The nanobody covered a patch of the target, a DUF2271 domain-containing protein from Chloroflexota, where strands bearing aromatic, aliphatic and charged side chains meet largely polar loops. All structures were modeled, so every effect on binding is a prediction rather than a measurement.

Target: MLRLTLYWQAQKEMEASYKVFTHLLDENSRLWGQKDDIPCKGRHPTTEWLPGEVVVDEYEIAVKPDAPSGEYVLEVGMYDAATGERLPVYINGQRSPGDRVLLEPSIVVKRQGEG

Starting nanobody: QVQLQESGGGLVQAGDSLRLSCAASGRTFDVPIMGWFRQAPGKEREFVAASSRSTFYADSVKGRFTISRNNAKNTVYLQMNSLKPEDTAVYYCVALDVLLPNGDLVSPSKVYWGQGTQVTVSS

Predicted structure:
């Protein structure tokens, strides 16, 4: 189980409710853990955010039990649940490949020892 | 924003080989995985093979199909050997950012599809 805390700040009022995606990816971009939700466990949709408000958003991400030992990366972003379209992401003024943020540092997953 | 062009399909006899190609253009850095799905008449589209840092195959094609990639040309190839009538399908090139370990698609994700190329294997 991974615990993730995200801090969001709205720059303006939003007319669409976006979901957050959280993906645990291996080096081949295969997904071994996922938790998607409307912010604050569904209680604080982006349509309710006020300009300048900081929203603290927590996730618990279950890792698939058959995930190989190794290094993983978390990717996060937002999407419109009705259309599936990811919200564009810019890092230092550049559009992020895949419209996501890759979190650092990487995560080491170790399988429990033999039983 | 990613365009995919397949080629190489056709009609062959059981036991024959074919090689499919798929050239990608556009914002290909958005989609680190390239691969192939196929759809037989009356069936759902199914995963065939994918290439990222490594290669992955559906169980039904392991040992017969080989995916390879030329990154300088943004082109992926599917070498299909020992073809069987059950391999008959429209083969779709795909470019995507994330895949489940079993080859299923993830929602939401960046997924781009080619128009498909028909492969027909007669007995």
């Amino acid at each position: 189980m991974l615990r993730l805390t995200l801090y969001w700040q709205a720059q303006k009022e939003m007319e669409a409710s976006y979901k957050v995606f959280t993906h645990l990816l291996d080096e081949n971009s295969r997904l071994w853990g996922q938790k998607d939700d409307i912010p604050c466990k569904g209680r604080h949709p982006t349509t309710e955010w006020l300009p300048g408000e900081v929203v603290v958003d927590e996730y618990e991400i279950a890792v698939k039990p058959d995930a190989p030992s190794g290094e993983y990366v978390l990717e996060v972003g937002m999407y419109d649940a009705a259309t599936g379209e990811r919200l564009p992401v810019y890092i230092n003024g550049q559009r992020s490949p895949g419209d996501r943020v890759l979190l650092e540092p990487s995560i080491v997953v170790k399988r429990q020892g033999e039983g | 924003q990613v365009q995919l062009q397949e080629s190489g399909g056709g009609l062959v006899q059981a036991g024959d080989s074919l090689r499919l190609s798929c050239a990608a253009s556009g914002r290909t850095f958005d989609v680190p995985i390239m691969g192939w799905f196929r759809q037989a008449p009356g069936k759902e589209r199914e995963f065939v093979a994918a290439s990222s840092r490594s290669t992955f195959y559906a169980d039904s094609v392991k040992g017969r199909f080989t995916i390879s990639r030329n990154n300088a040309k943004n082109t992926v190839y599917l070498q299909m050997n020992s073809l069987k009538p059950e391999d008959t399908a429209v083969y779709y090139c795909v470019a995507l950012d994330v895949l489940l370990p079993n080859g299923d698609l993830v929602s939401p994700s960046k997924v781009y599809w080619g128009q498909g190329t028909q492969v027909t294997v007669s007995s």

Residues are numbered sequentially along each chain, not by an antibody scheme. Each round made swaps in the template, the best nanobody up to that point.

## Round 1

F29L, F56I and L99R together made predicted binding much weaker. In the template, CDR1 Phe29 rested on target Pro97, CDR2 Phe56 lay against target Asn28 and Arg30, and CDR3 Leu99 formed backbone hydrogen bonds with target Ser29 and Leu31. The variant could not be placed reliably, leaving the responsible swap unknown.

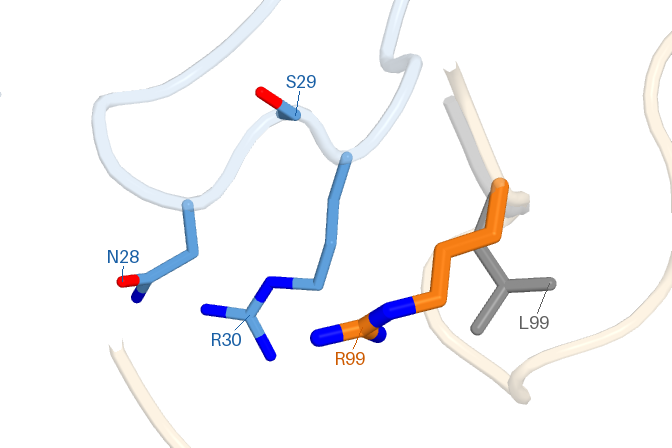
L99R near target Asn28, Ser29 and Arg30, with the old side chain gray, the new one orange and target residues blue. These views use one predicted model apiece and draw its polar contacts as dashes; the description keeps to bonds found in a majority of the models.

## Round 2

The combination of I33A, V98A and K110L was predicted to be deleterious. Binder Ile33 had contacted target Ser29, binder Val98 had covered target Leu25 and Leu31, and binder Lys110 had formed a salt bridge with target Asp99. Lost bulk and charge were both plausible causes, but the new binding mode was uncertain.

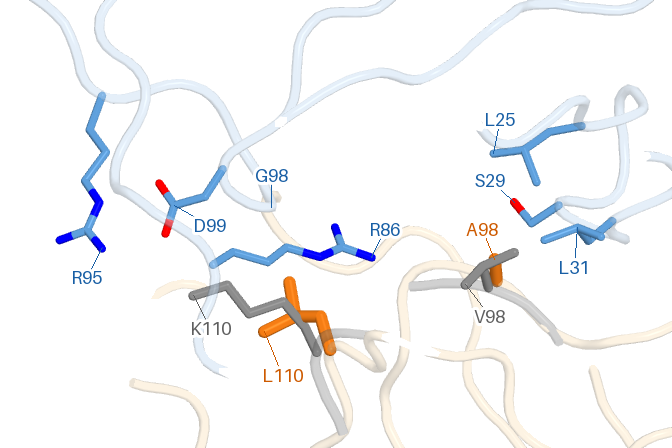
K110L and V98A with target Leu25, Leu31, Arg95 and Asp99.

## Round 3

With I33S, F56A and S109E, predicted binding was far weaker, and no dependable pose emerged. The first two swaps shrank side chains lying on the target's Asn28–Arg30 loop, probably removing packing. Binder Ser109 had only grazed target Arg86.

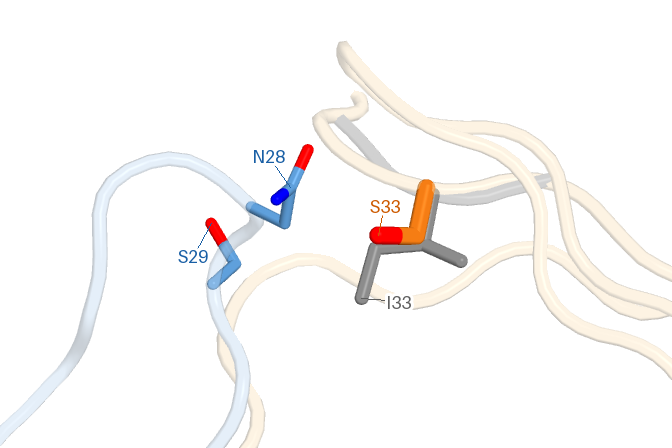
I33S overlaid on the template's pose, beside target Asn28 and Ser29.

## Round 4

F29D and R53V gave stronger predicted binding, and this variant became the template. Binder Asp29 still lay against target Pro97. In CDR2, Val53 kept its backbone hydrogen bond to target Asn28 but lacked the arginine's salt bridge to target Glu27.

Elsewhere, binder Arg27 was no longer close to target Arg95, while binder Asp30 lost its hydrogen bond to target Gly98. Reduced repulsion between the arginines may have helped, though neither swap could be credited alone.

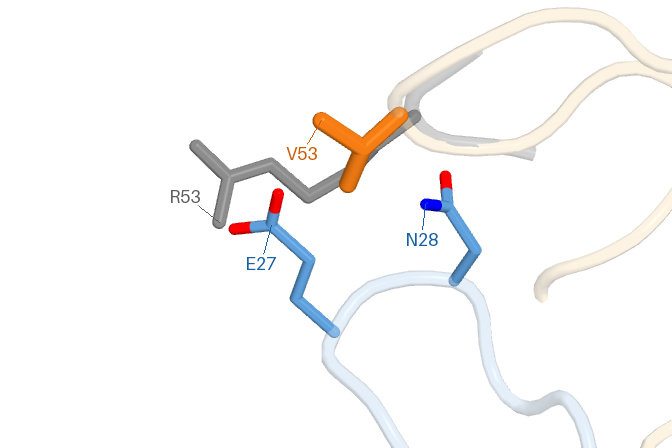
R53V beside target Glu27 and Asn28.

## Round 5

S52V, L99T and S107V were predicted to be strongly deleterious. Binder Ser52 had hydrogen-bonded to target Asn28, binder Leu99 had paired with the target backbone, and binder Ser107 had brushed target Gln34 and Asp36. All three replacements branch next to the backbone and might have crowded these sites, but the model gave no trustworthy placement.

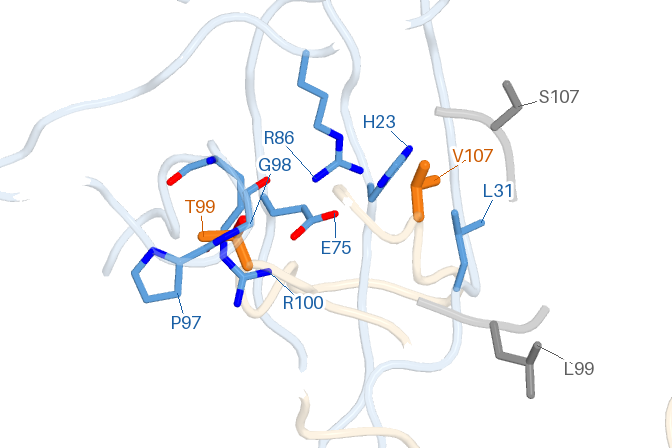
L99T and S107V superimposed on the template's pose, with target His23, Leu31, Glu75 and Arg86.

## Round 6

V31L with V98S was predicted to be neutral, so the template stayed. Binder position 31 made no lasting contact either way. Binder Ser98 only skimmed target Leu25 and Ser29, giving up the valine's hydrophobic packing. Binder Ser107 gained a backbone hydrogen bond to target Gln34, and binder Ser52 lost a bond to target Asn28, so the changes may have balanced.

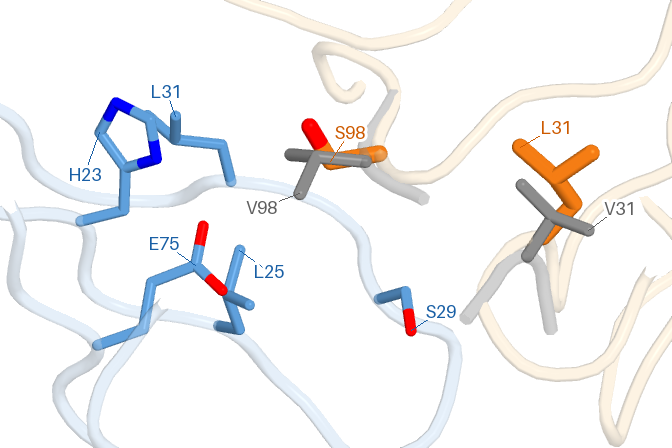
V98S and V31L with target Leu25, Ser29 and Leu31.

## Round 7

Predicted binding became much weaker with P101L and S107A, both in CDR3. Binder Pro101 had nestled against target Leu31, Trp32 and Lys64, whereas Ser107 made only glancing contact. Losing the rigid proline ring may have altered the loop, although the variant's position was unresolved.

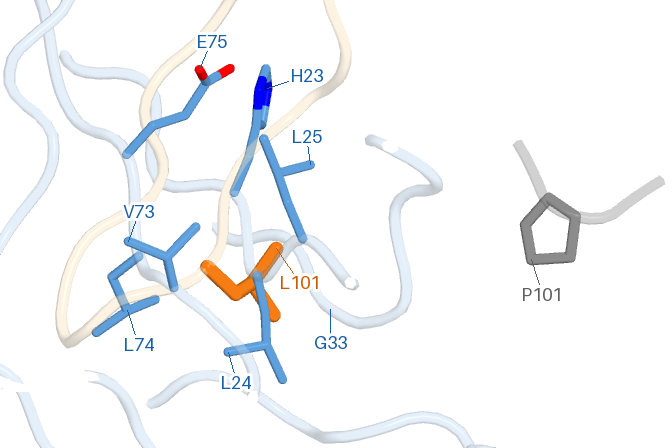
P101L laid onto the template's pose, near target His23, Leu25 and Glu75.

## Round 8

I33V and S109T yielded weaker predicted binding. Binder Val33, a carbon shorter than isoleucine, made only faint contact with target Asn28 and Ser29, and binder Thr109 grazed target Arg86 as serine had. Looser packing at position 33 was the likelier cause, and a new backbone bond from binder Ser107 to target Gln34 did not compensate.

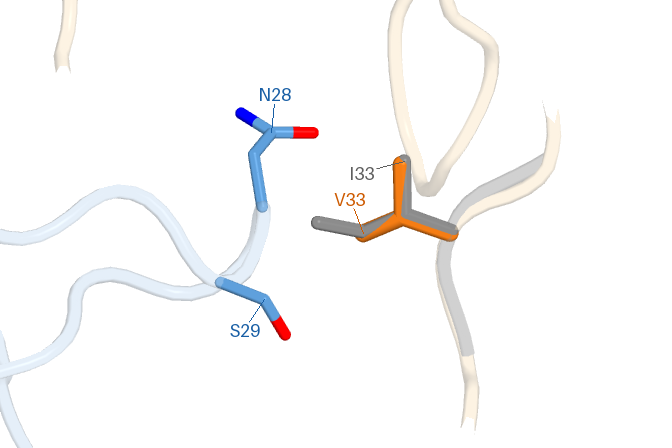
I33V next to target Asn28 and Ser29.

## Round 9

The CDR2 swaps S52G and V53P were predicted to be highly deleterious, leaving no credible pose. Both original residues had hydrogen-bonded to target Asn28. Glycine adds flexibility, while proline lacks a backbone NH and restricts the chain, so either could have disturbed this contact.

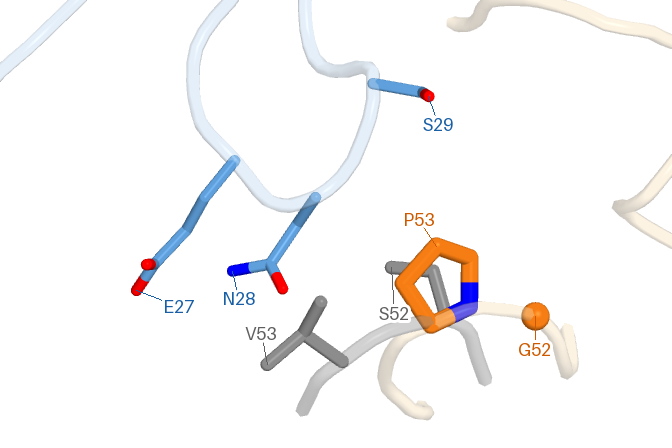
V53P and S52G beside target Glu27, Asn28 and Ser29.

## Round 10

D29F, V53R and L96M made predicted binding far weaker, with an uncertain pose. The first two restored the starting residues facing target Pro97 and Asn28, so only CDR3 Met96 distinguished this variant from the starting nanobody. Binder Leu96 had no persistent target contact, and any effect of replacing it was presumably indirect.

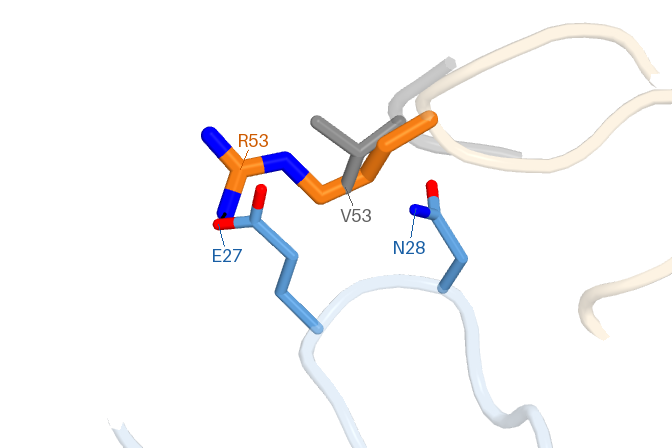
V53R near target Glu27 and Asn28.

## Round 11

L100V with P101L was predicted to be severely deleterious. Both binder residues had leaned on target Leu31, and the variant found no reliable placement. This second large loss involving P101L pointed toward the proline, although that swap was never made alone.

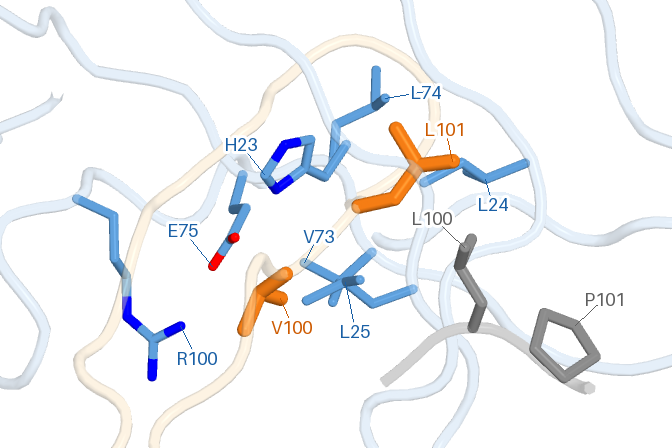
P101L and L100V overlaid on the template's pose, with target His23, Leu25 and Glu75.

## Round 12

Predicted binding was weaker after V98T and S109E. Binder Thr98 traded packing on target Leu25 and Leu31 for a hydrogen bond to the backbone of target Ser29. Binder Glu109 formed no salt bridge with target Arg86, or any other stable contact. Since serine had been tolerated at position 98 in round 6, polarity there seemed an incomplete explanation.

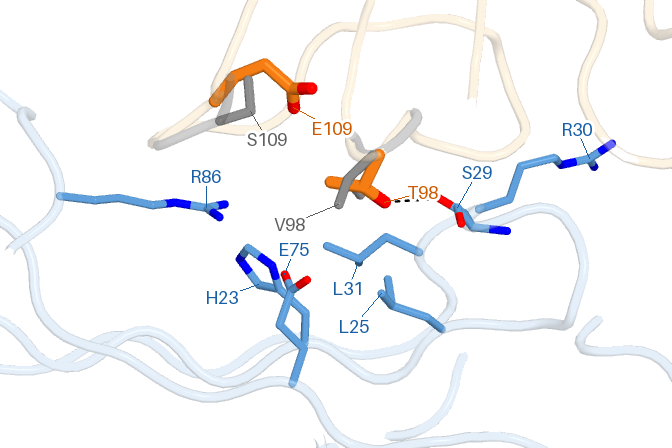
V98T and S109E with target Leu25, Ser29, Leu31 and Arg86.

## Round 13

S52A, L100D and V111L produced much stronger predicted binding, and all three entered the template. In CDR3, Asp100 exchanged the leucine's packing on target Leu31 for a salt bridge with target Lys64. Binder Ala52 still fitted against target Asn28 without the serine's hydrogen bonds, and position 111 stayed out of steady contact.

Binder Asp30 left target Pro97 and regained its bond to target Gly98, binder Ser107 bonded to target Gln34, and binder Lys110 settled against target Asp99. The new charge pair was a plausible contributor but was not tested separately.

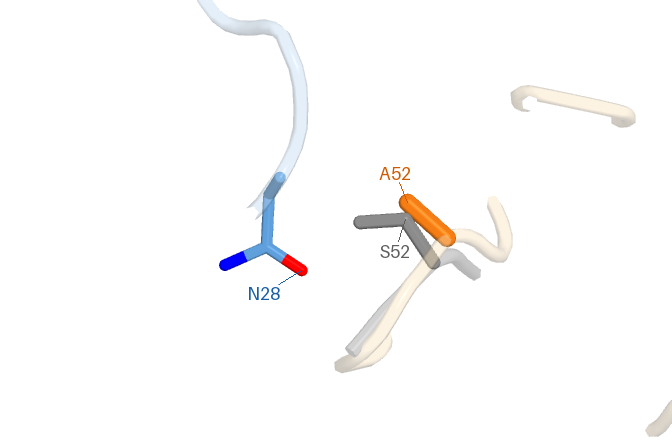
S52A beside target Asn28.

## Round 14

V31L, N102D and D104N were together predicted to be deleterious. None of these binder positions consistently touched the target before or after. Binder Lys110 lost its packing on target Asp99, among other small shifts, but the contacts offered no clear explanation.

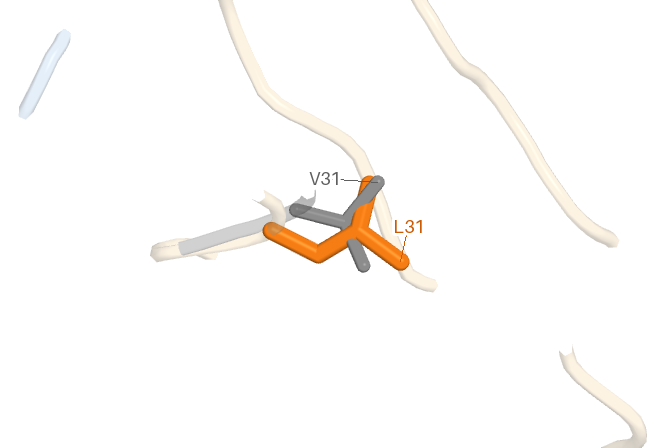
V31L, with no target residue near enough to be drawn.

## Round 15

P32L and F56P led to much weaker predicted binding and an ill-defined pose. Binder Pro32 had lightly touched target Ser29, while binder Phe56 covered target Asn28 and Arg30. The swaps removed that aromatic surface and changed backbone constraints in both CDR1 and CDR2, any of which may have mattered.

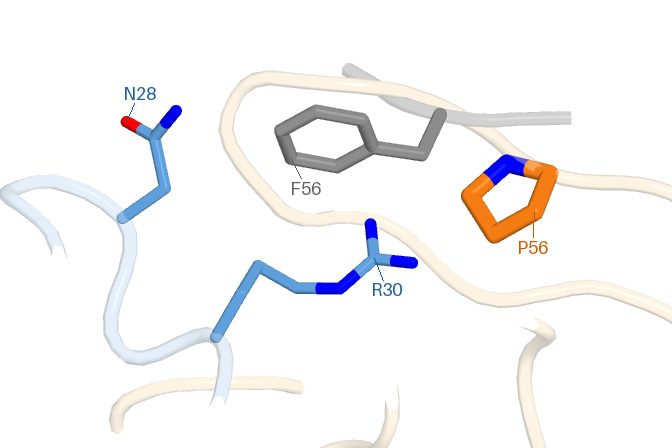
F56P near target Asn28 and Arg30.

## Round 16

I33R, F56L and V106S were predicted to be strongly deleterious, and the model could not settle on a pose. The binder lost nonpolar side chains facing target Ser29 and Leu31, as well as the ring over target Asn28 and Arg30. Its new arginine might also have been repelled by target Arg30.

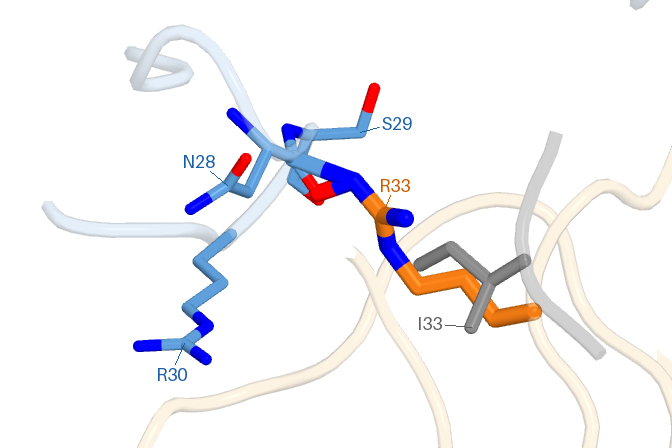
I33R with target Asn28, Ser29 and Arg30.

## Round 17

After D97T and V98K, predicted binding was far weaker. Binder Asp97 had formed a salt bridge with target Arg86 while lying near the like-charged target Glu75. Binder Lys98 put a long, charged side chain where valine had met target Leu25 and Leu31. That was probably a poor match, though no reliable pose confirmed it.

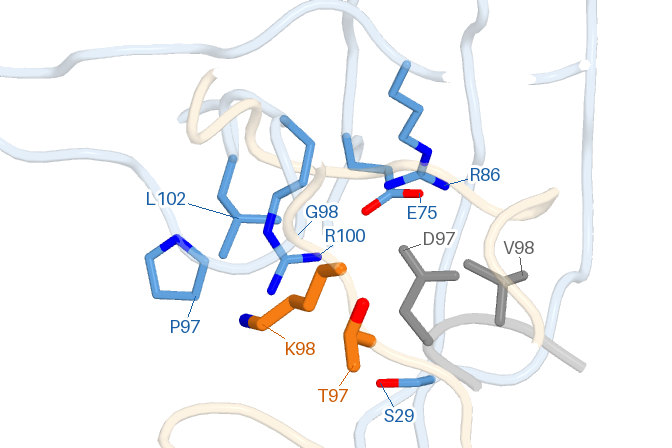
V98K and D97T superimposed on the template's pose, with target Ser29, Glu75 and Arg86.

## Round 18

The CDR1 swaps D29S and V31L gave weaker predicted binding. Binder Ser29 lost the aspartate's contact with target Pro97, which binder Asp30 took up, and Leu31 again had no steady partner. V31L had been part of a neutral pair earlier, which tentatively implicated position 29.

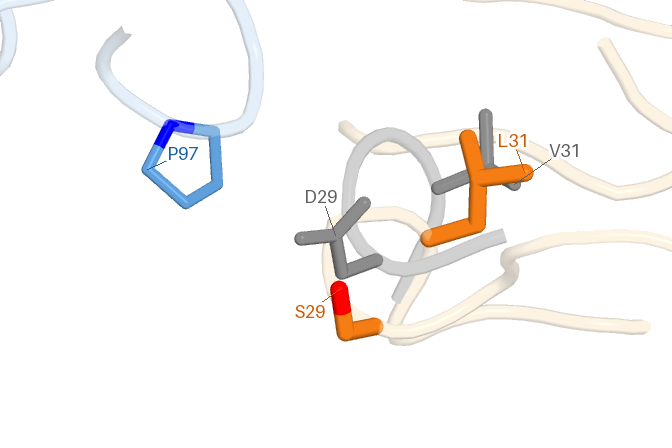
D29S and V31L near target Pro97.

## Round 19

S54Y, D97N and S107T were predicted to be beneficial, and the variant replaced the template. In CDR2, Tyr54 kept the backbone hydrogen bond to target Asn28 and added packing against it. In CDR3, Asn97 lost the salt bridge to target Arg86 but also the repulsion from target Glu75, touching both only lightly. Binder Thr107 retained the backbone bond to target Gln34, and neighboring Pro108 gained contact with target His23. Better packing and relieved repulsion may both have contributed.

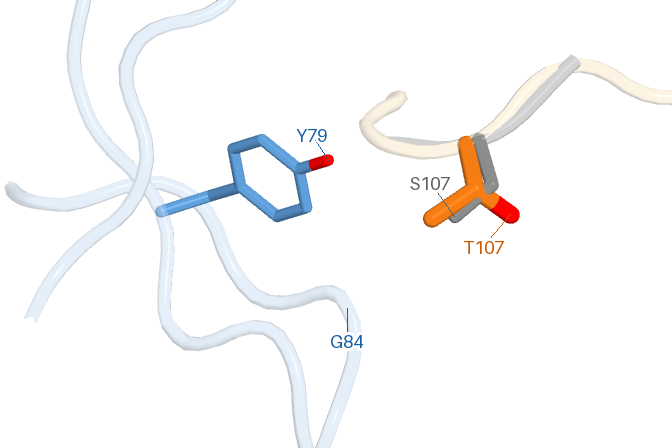
S107T with target Tyr79 and Gly84.

## The resulting design

The round 19 variant was best overall, with a confidently modeled interface and much stronger predicted binding than the start. It carried F29D, S52A, R53V, S54Y, D97N, L100D, S107T and V111L.

Final nanobody: QVQLQESGGGLVQAGDSLRLSCAASGRTDDVPIMGWFRQAPGKEREFVAASAVYTFYADSVKGRFTISRNNAKNTVYLQMNSLKPEDTAVYYCVALNVLDPNGDLVTPSKLYWGQGTQVTVSS

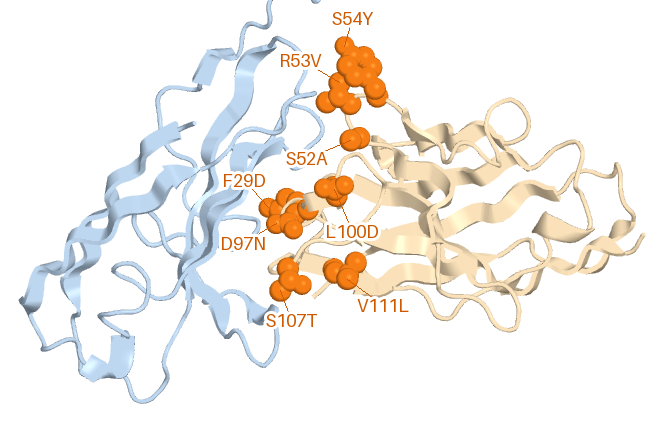
The final complex, with the target pale blue, the binder pale orange and side chains differing from the start as orange spheres.

The predictions favored a binder that grips the target's Asn28–Leu31 loop through backbone hydrogen bonds from positions 53, 54 and 99, surrounded by close packing. Suitable binder side chains were a small Ala52, aromatic Tyr54 and Phe56, and a full-length Ile33. In CDR3, Val98 and Val106 covered target Leu31, Pro101 met target Trp32, and Pro108 lay against target Phe21, His23, Tyr79 and Arg86.

Charge was favored selectively. Binder Asp100 paired with target Lys64 and binder Lys110 with target Asp99, while binder Asp29 rested on target Pro97. The salt bridges to target Glu27 and Arg86 appeared dispensable, and neutral Asn97 suited a site flanked by opposite charges.

The models argued against replacing binder Ile33, Phe56, Leu99 or Pro101, adding proline to CDR2, or placing lysine at position 98. Because swaps always came in groups, these preferences remained inferences.